The target is a TIGR03067 domain-containing protein from Roseimicrobium.

Target sequence: MLRVLTFMVVATFLGMSQMSFAAPPSGDLTLMEGTWKVKYGEKGNKPLTTDQLRAMSIRITGPLFAILINGKVETAGLLRLDSSKEPKQLRMESPDGQKAALGIYKFETSELRFCWDNSPGKRPATFSGVNEKGSLIYLRLVKATP

Starting minibinder: SAARRRENREFIRGILEKYGARKRRALLERLQEEKRREPLSPSQRAVIEQYVRLVAEFVERDKLGLPSPNPD

Backbone model:
């Protein structure tokens, strides 16, 4: 009985569960809440060094993100997500919204994977920090203990 | 909690110190837009409201030529 109703609800979208209809925002931003360390990354067509991995963190709180180097904000702004796309999409907007970097993300076990392109208007299709222009950044993030 | 509020204040201070008064004002307006997005969970609303208050403090001090608020 209940499974038949749940199946129909999943197929048609309604608001009694996690199903997406015009009301609730994506839950992925809530799952991103906190401080993330970099387990592995690629930037400028090269793997990040051990010192770079150690120095870098990303803090996400509410709609805000910051990329920190040795505890100091290097860049920050608003983080926008679109979980309806495949790969799921992210957008890192400057504080005034005049600049944005476009990317993709996925949750993988206990990791959060980000990949974005610093070239205006470009979005990576795959999770790789290697392209001809050297404009991609790829990060495998693990949540720091609270 | 007090520890969480201090962490949020230090986080916002770090962001605002990176950017000047014009970008701080723009960020305030954009965070106020986020408050109007519906629906928000109670925790999401609380976080955005805290950030609006903290950024507004910096914007107000920028207008008065005062130093930025301390993290304490």
């Amino acid at each position: 009985m209940l499974r038949v109703l749940t199946f129909m609800v999943v197929a048609t979208f309604l608001g009694m569960s996690q199903m997406s209809f015009a009301a609730p925002p994506s839950g992925d931003l809530t799952l991103m809440e906190g401080t993330w360390k970099v387990k592995y990354g690629e930037k400028g067509n090269k793997p990040l060094t051990t010192d770079q991995l150690r120095a870098m963190s990303i803090r996400i709180t509410g709609p805000l993100f910051a990329i920190l180097i040795n505890g100091k904000v290097e860049t920050a702004g608003l983080l926008r997500l679109d979980s309806s796309k495949e790969p799921k999409q992210l957008r890192m907007e400057s504080p005034d919204g005049q600049k944005a970097a476009l990317g993709i993300y996925k949750f993988e076990t206990s990791e959060l994977r980000f990949c974005w392109d610093n070239s205006p208007g470009k979005r990576p299709a795959t999770f790789s920090g290697v392209n001809e222009k050297g404009s991609l950044i790829y990060l495998r993030l693990v949540k720091a203990t609270p | 909690s007090a520890a969480r509020r201090r962490e949020n204040r230090e986080f916002i201070r770090g962001i605002l110190e990176k950017y000047g008064a014009r970008k701080r004002r723009a960020l305030l307006e954009r965070l106020q837009e986020e408050k109007r997005r519906e629906p928000l969970s109670p925790s999401q609303r609380a976080v955005i409201e805290q950030y609006v208050r903290l950024v507004a403090e910096f914007v107000e001090r920028d207008k008065l030529g005062l130093p930025s608020p301390n993290p304490d």

All structures and effects on binding described here were computed by a model, not measured.

## Candidate 1: Helices 1 and 2

With I15N, L27I and R30Y, the binder was much less likely to bind than the starting design, by the model, which could not place it reliably. Originally, Ile15 lay against the target's Ala66 and Ala76, and Leu27 against its Pro95. Arg30 formed a salt bridge with the target's Glu93 and hydrogen bonds to the backbone of Ser94 and Pro95. Putting a polar asparagine on a hydrophobic patch or removing arginine's charge could each have been costly.

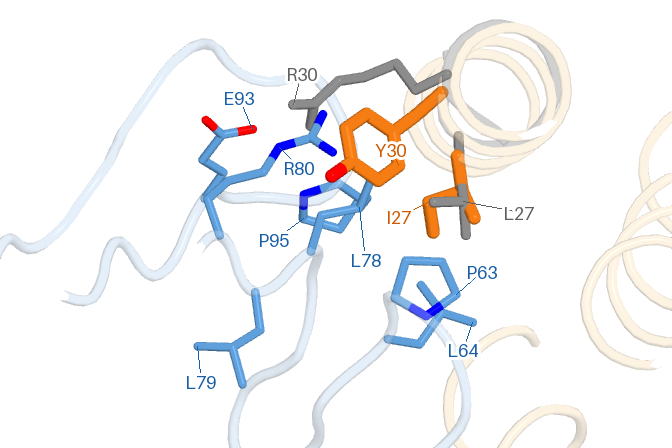
R30Y and L27I, overlaid on the earlier pose near the target's Leu78, Glu93 and Pro95, with old side chains gray, new ones orange and target residues blue. The close-ups each come from a single predicted structure, whose polar contacts are dashed; the text counts only contacts that most of the models share.

## Candidate 2: Position 11

F11V made binding more likely, by the model, and this candidate became the parent. Phe11, in helix 1, had spread across the target's Arg59, Thr61, Leu64 and Ala66, whereas the smaller valine reached only Arg59. Meanwhile, the binder's Glu7 gained a salt bridge to Arg59, and its Tyr51 a hydrogen bond to Thr61. Those adjustments may have outweighed the lost packing.

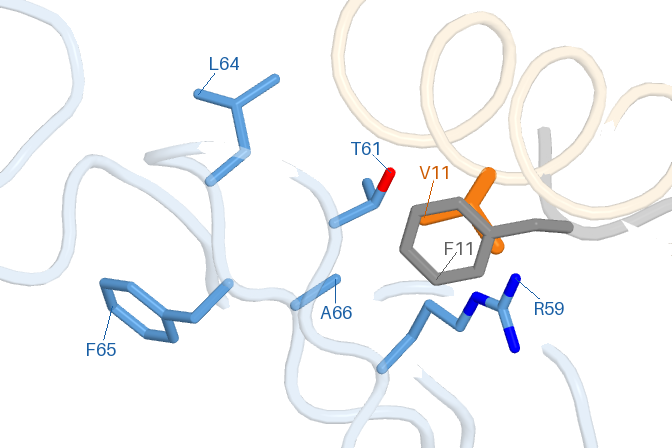
F11V beside the target's Arg59, Thr61, Leu64 and Ala66.

## Candidate 3: Position 19

The model judged Y19F far less likely to bind than the parent. Tyr19, in the loop after helix 1, had hydrogen-bonded to the backbone of the target's Ala76. Phenylalanine still touched Ala76 and Pro95 but lacked that bond, and the binder's Lys18 lost its own to the target's Glu74 backbone. The tyrosine hydroxyl probably anchored this stretch.

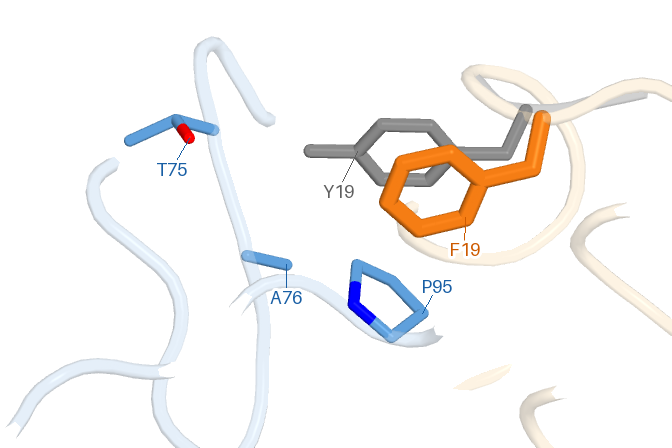
Y19F with the target's Thr75, Ala76 and Pro95.

## Candidate 4: Positions 12, 23 and 39

Combining I12L, K23R and P39E lowered the modelled likelihood of binding. Position 12 only grazed the target with either side chain, and loop position 39 traded a faint touch on the target's Pro25 for contact with Pro24. The binder's Arg23 and Arg22 gained salt bridges to the target's Asp96, while its Arg30 lost contact there and its Leu31 left the target's Leu64. Added charge pairing did not guarantee improvement.

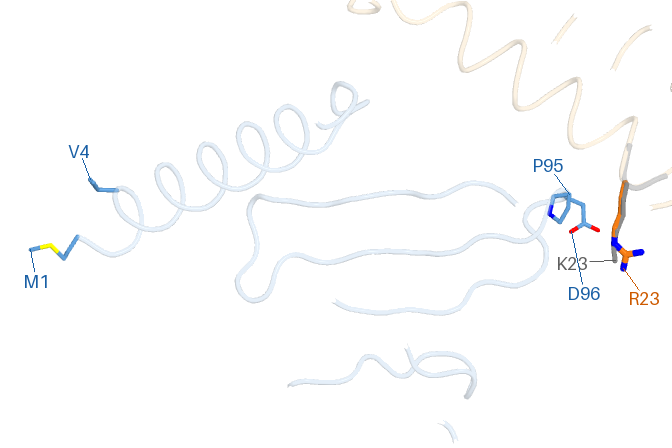
K23R near the target's Pro95 and Asp96.

## Candidate 5: Position 34

E34I left the binder about as likely to bind, by the model, so the parent stayed. Glu34, in helix 2, had touched the target's Pro63 and Leu78 and formed a salt bridge with Arg80. Isoleucine kept only Pro63, but the binder's Glu38 took over the pairing with Arg80, perhaps compensating.

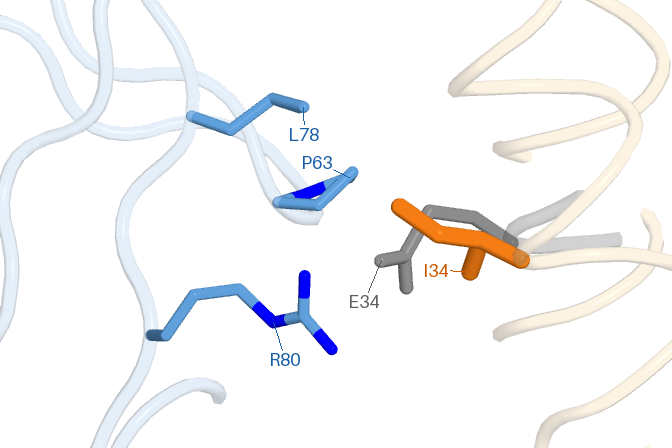
E34I beside the target's Pro63, Leu78 and Arg80.

## Candidate 6: Position 23

K23I was less likely to bind in the model. Lys23, in helix 2, had rested against the target's Asp96, and isoleucine touched both Asp96 and Pro95. A positive side chain may suit this acidic neighbor better than a hydrophobic one, although arginine had not ensured a gain in candidate 4.

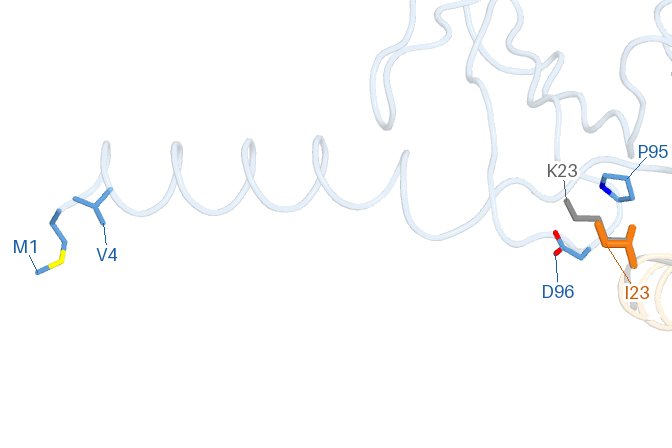
K23I next to the target's Pro95 and Asp96.

## Candidate 7: Helices 1 and 3

Together, E7S, V11F and V55A raised the predicted likelihood of binding, and this candidate became the parent. Ser7 replaced glutamate's salt bridge to the target's Arg59 with a hydrogen bond. The restored Phe11 covered the target's Arg59, Thr61, Leu64, Phe65 and Ala66, while position 55 made no lasting target contact before or after. The binder's Tyr51 now bonded to the Thr61 backbone, and its Arg22 paired with the target's Asp96.

Valine had beaten phenylalanine in candidate 2, so the preference at position 11 may depend on its surroundings, perhaps on a small serine one helical turn away.

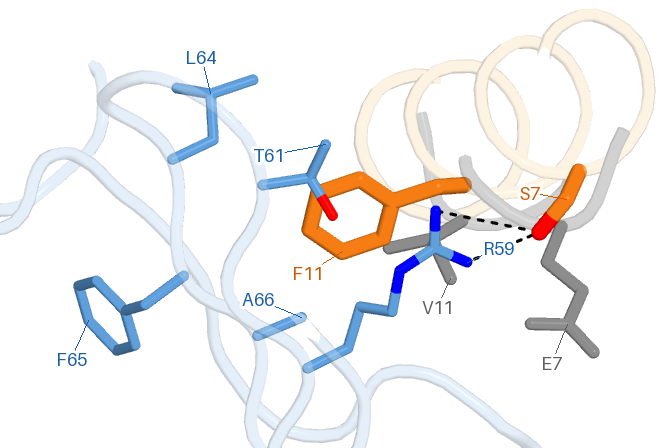
V11F and E7S against the target's Arg59, Thr61, Leu64, Phe65 and Ala66.

## Candidate 8: Position 30

Binding became far less likely with R30L, according to the model. Leucine touched the target's Leu78 and Pro95 but could not reproduce arginine's salt bridge to Glu93 or its hydrogen bonds to the Ser94 and Pro95 backbone. This single mutation suggested that those polar links mattered more than any repulsion from the target's nearby Arg80.

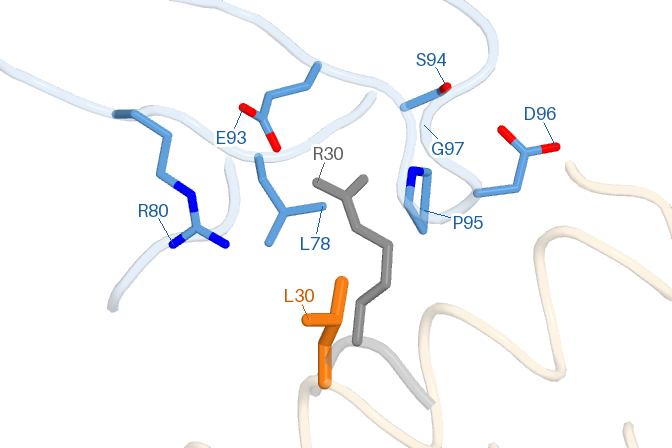
R30L among the target's Leu78, Glu93, Ser94 and Pro95.

## Candidate 9: Helix 2

L27P, R30L and L31A left the binder much less likely to bind, by the model, and without a dependable docked position. In the parent, Leu27 met the target's Pro95 and Leu31 its Leu64. R30L had already been damaging alone. Proline may also have distorted the helix, and alanine offered less hydrophobic surface.

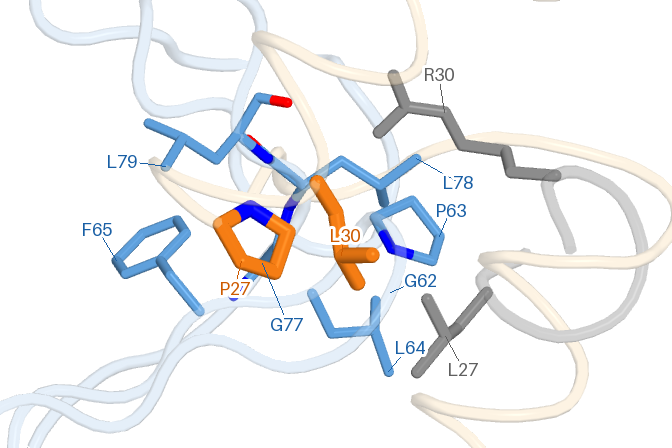
R30L and L27P, overlaid on the earlier pose near the target's Pro63, Leu64 and Leu78.

## Candidate 10: Positions 7, 11 and 26

The model rated the combination of S7F, F11T and A26R less likely to bind. Phe7 lay against the target's Gly34, Arg59 and Thr61 but gave up serine's hydrogen bond. Thr11 kept Arg59 and Thr61 while losing Leu64, Phe65 and Ala66, and Arg26 touched the target's Asp96 as alanine had. Moving the aromatic ring along helix 1 apparently did not replace its hydrophobic contacts.

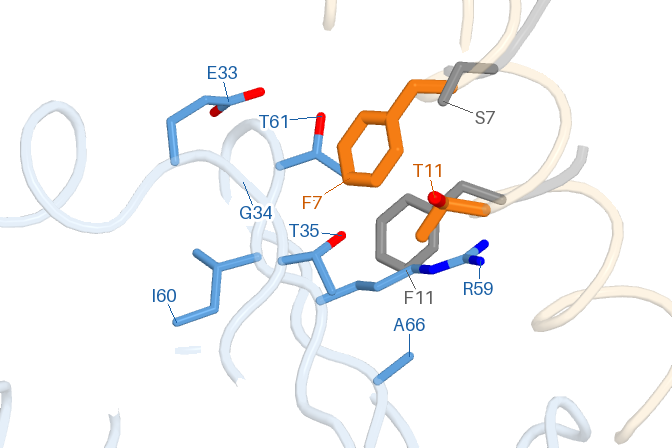
F11T and S7F near the target's Gly34, Arg59, Thr61 and Ala66.

## Candidate 11: Positions 15, 22 and 30

With I15L, R22H and R30E, the modelled chance of binding fell sharply, and the binder's placement was uncertain. Ile15 had fitted against the target's Leu64, Ala66 and Ala76, while Arg22 and Arg30 had paired with its Asp96 and Glu93. Histidine is mostly uncharged, and glutamate would bring negative charge to this acidic patch. Repulsion was a plausible cause, though no mutation was isolated.

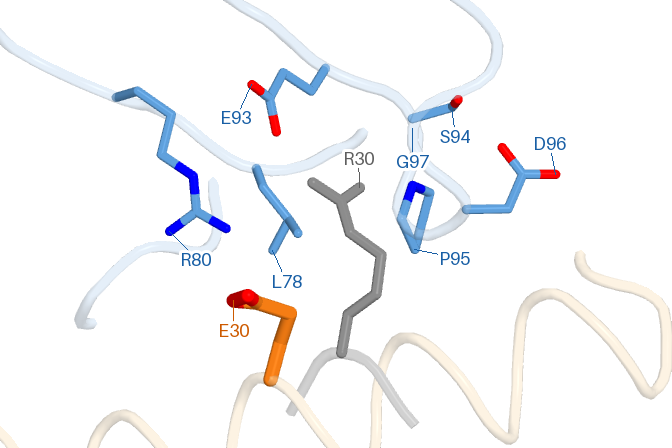
R30E near the target's Arg80, Glu93 and Asp96.

## Candidate 12: Position 15

I15Y was far less likely to bind than the parent, by the model. Tyrosine kept isoleucine's contacts with the target's Leu64 and Ala76, lost Ala66, reached Pro95 and hydrogen-bonded to the Gly77 backbone. However, the binder's Leu27 lost Pro95, and its Arg30 lost Asp96. The large ring may have crowded helix 2.

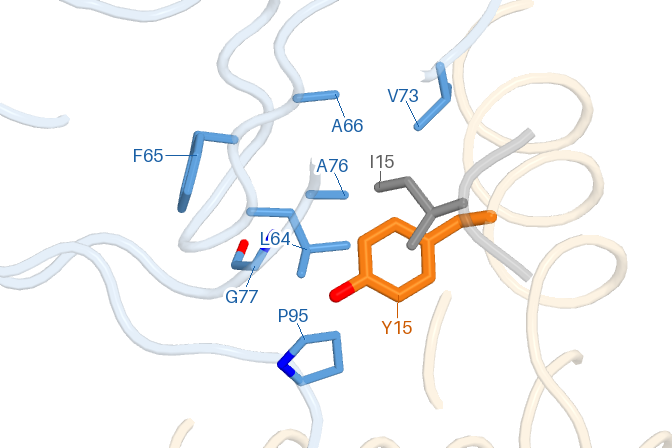
I15Y among the target's Leu64, Ala76, Gly77 and Pro95.

## Candidate 13: Positions 18, 34 and 37

K18L, E34R and R37Y together made binding less likely in the model. Leu18 touched the target's Thr75, giving up lysine's contact with Val73 and hydrogen bond to the Glu74 backbone. Arg34 bonded to the target's Leu79 backbone but put a positive charge beside Arg80, where there had been a salt bridge. Tyr37 removed a similar repulsion and made no lasting contact. The changes at 18 or 34 could each explain the decline.

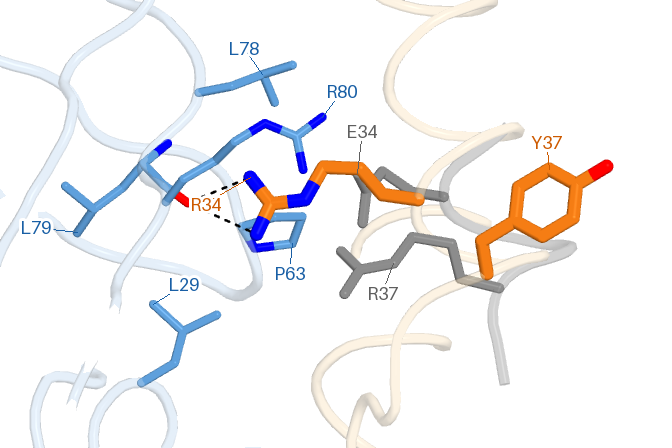
E34R and R37Y near the target's Pro63, Leu79 and Arg80.

## Candidate 14: Position 34

The predicted likelihood of binding was essentially unchanged by E34D, and the parent stayed. The shorter aspartate kept the salt bridge to the target's Arg80 but no longer reached Pro63 or Leu78. The binder's Leu27 picked up Leu78, which may have made that packing dispensable.

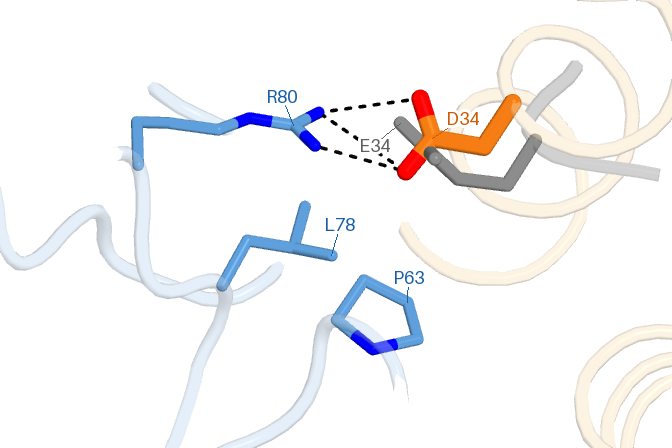
E34D with the target's Pro63, Leu78 and Arg80.

## Candidate 15: Positions 7, 11 and 34

S7K, F11W and E34I gave a binder much less likely to bind, by the model, with no trustworthy arrangement on the target. E34I had been tolerated in an earlier parent, which pointed toward helix 1. Lysine would put a positive charge where Ser7 had bonded to the target's Arg59, and tryptophan may have been too large for Phe11's site.

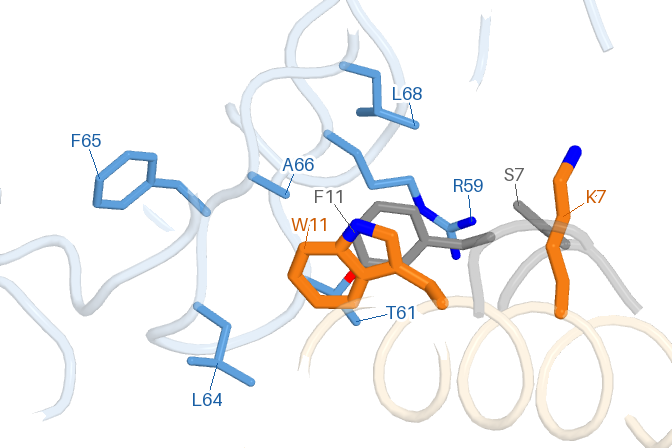
F11W and S7K near the target's Arg59, Leu64 and Ala66.

## Candidate 16: Positions 8, 31 and 51

The model found binding far less likely with N8E, L31E and Y51W, and could not settle on a complex. Asn8 had hydrogen-bonded to the target's Arg59. Leu31 and Tyr51, from helices 2 and 3, had both touched its Leu64, with Tyr51 also bonding to the Thr61 backbone. A charge against Leu64 or the loss of the tyrosine hydroxyl could have been responsible.

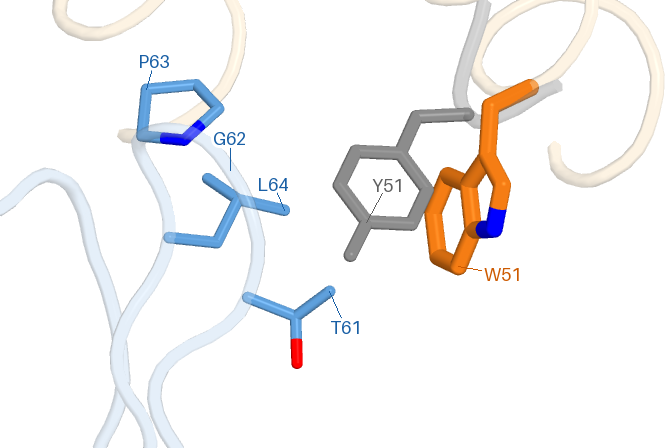
Y51W, overlaid on the earlier pose beside the target's Thr61, Pro63 and Leu64.

## Candidate 17: Position 27

L27Y greatly reduced the modelled likelihood of binding. Leucine had rested on the target's Pro95, while tyrosine also reached Leu64, Gly77 and Leu78 and bonded to the Gly77 backbone. The binder's Tyr51 lost its bond to the target's Thr61 backbone, but the contacts did not clearly explain so large a drop.

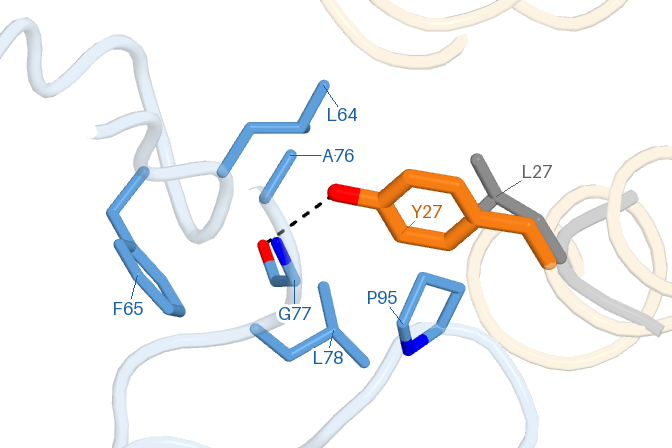
L27Y among the target's Leu64, Gly77, Leu78 and Pro95.

## Candidate 18: Positions 14, 34 and 72

With G14A, E34L and D72Q, the binder was about as likely to bind, by the model, and the parent was retained. Position 14 still only brushed the target's Val73, and position 72 still made no lasting contact. Leu34 kept the target's Pro63 but lost Leu78 and the Arg80 salt bridge, again suggesting that this pairing was optional.

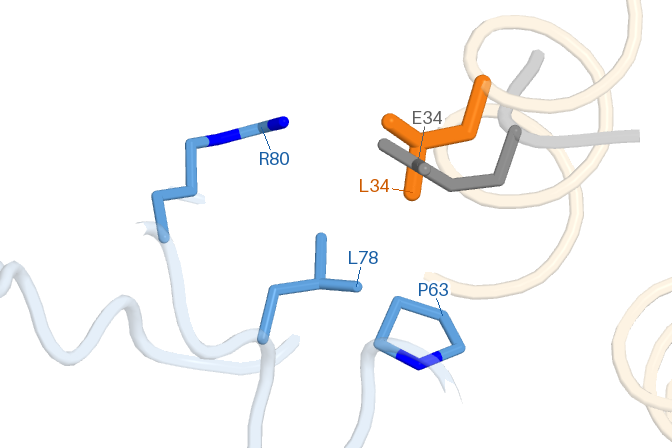
E34L beside the target's Pro63, Leu78 and Arg80.

## What the predictions favor

Candidate 7 was the best design, with a confidently modelled interface, and was far more likely to bind than the start, by the model. Because Phe11 had been restored, it differed only by E7S and V55A, whose contributions were never separated.

Final sequence: SAARRRSNREFIRGILEKYGARKRRALLERLQEEKRREPLSPSQRAVIEQYVRLAAEFVERDKLGLPSPNPD

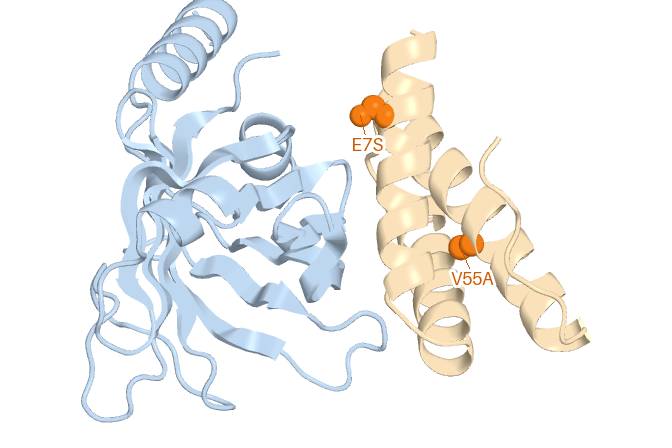
The final complex, with the target pale blue, the binder pale orange and side chains that differ from the start as orange spheres.

The predictions most clearly favored the binder's Arg30, for the target's Glu93 and nearby backbone, and Tyr19, whose hydroxyl reached the target's Ala76 backbone. They favored the aliphatic Ile15 and Leu27 over tyrosines on the hydrophobic surface spanning the target's Leu64, Ala76 and Pro95, and lysine over isoleucine at position 23, beside its Asp96.

With less certainty, because their mutations came in groups, they favored Phe11 alongside a small polar Ser7 near the target's Arg59, and keeping Lys18, Leu31 and Tyr51. Position 34 accepted acidic or aliphatic side chains. The changes to avoid were removing the polar anchors at 19 and 30, adding bulk at 15 or 27 even when it created contacts, and probably placing like charges beside the target's Arg59, Arg80 or Glu93.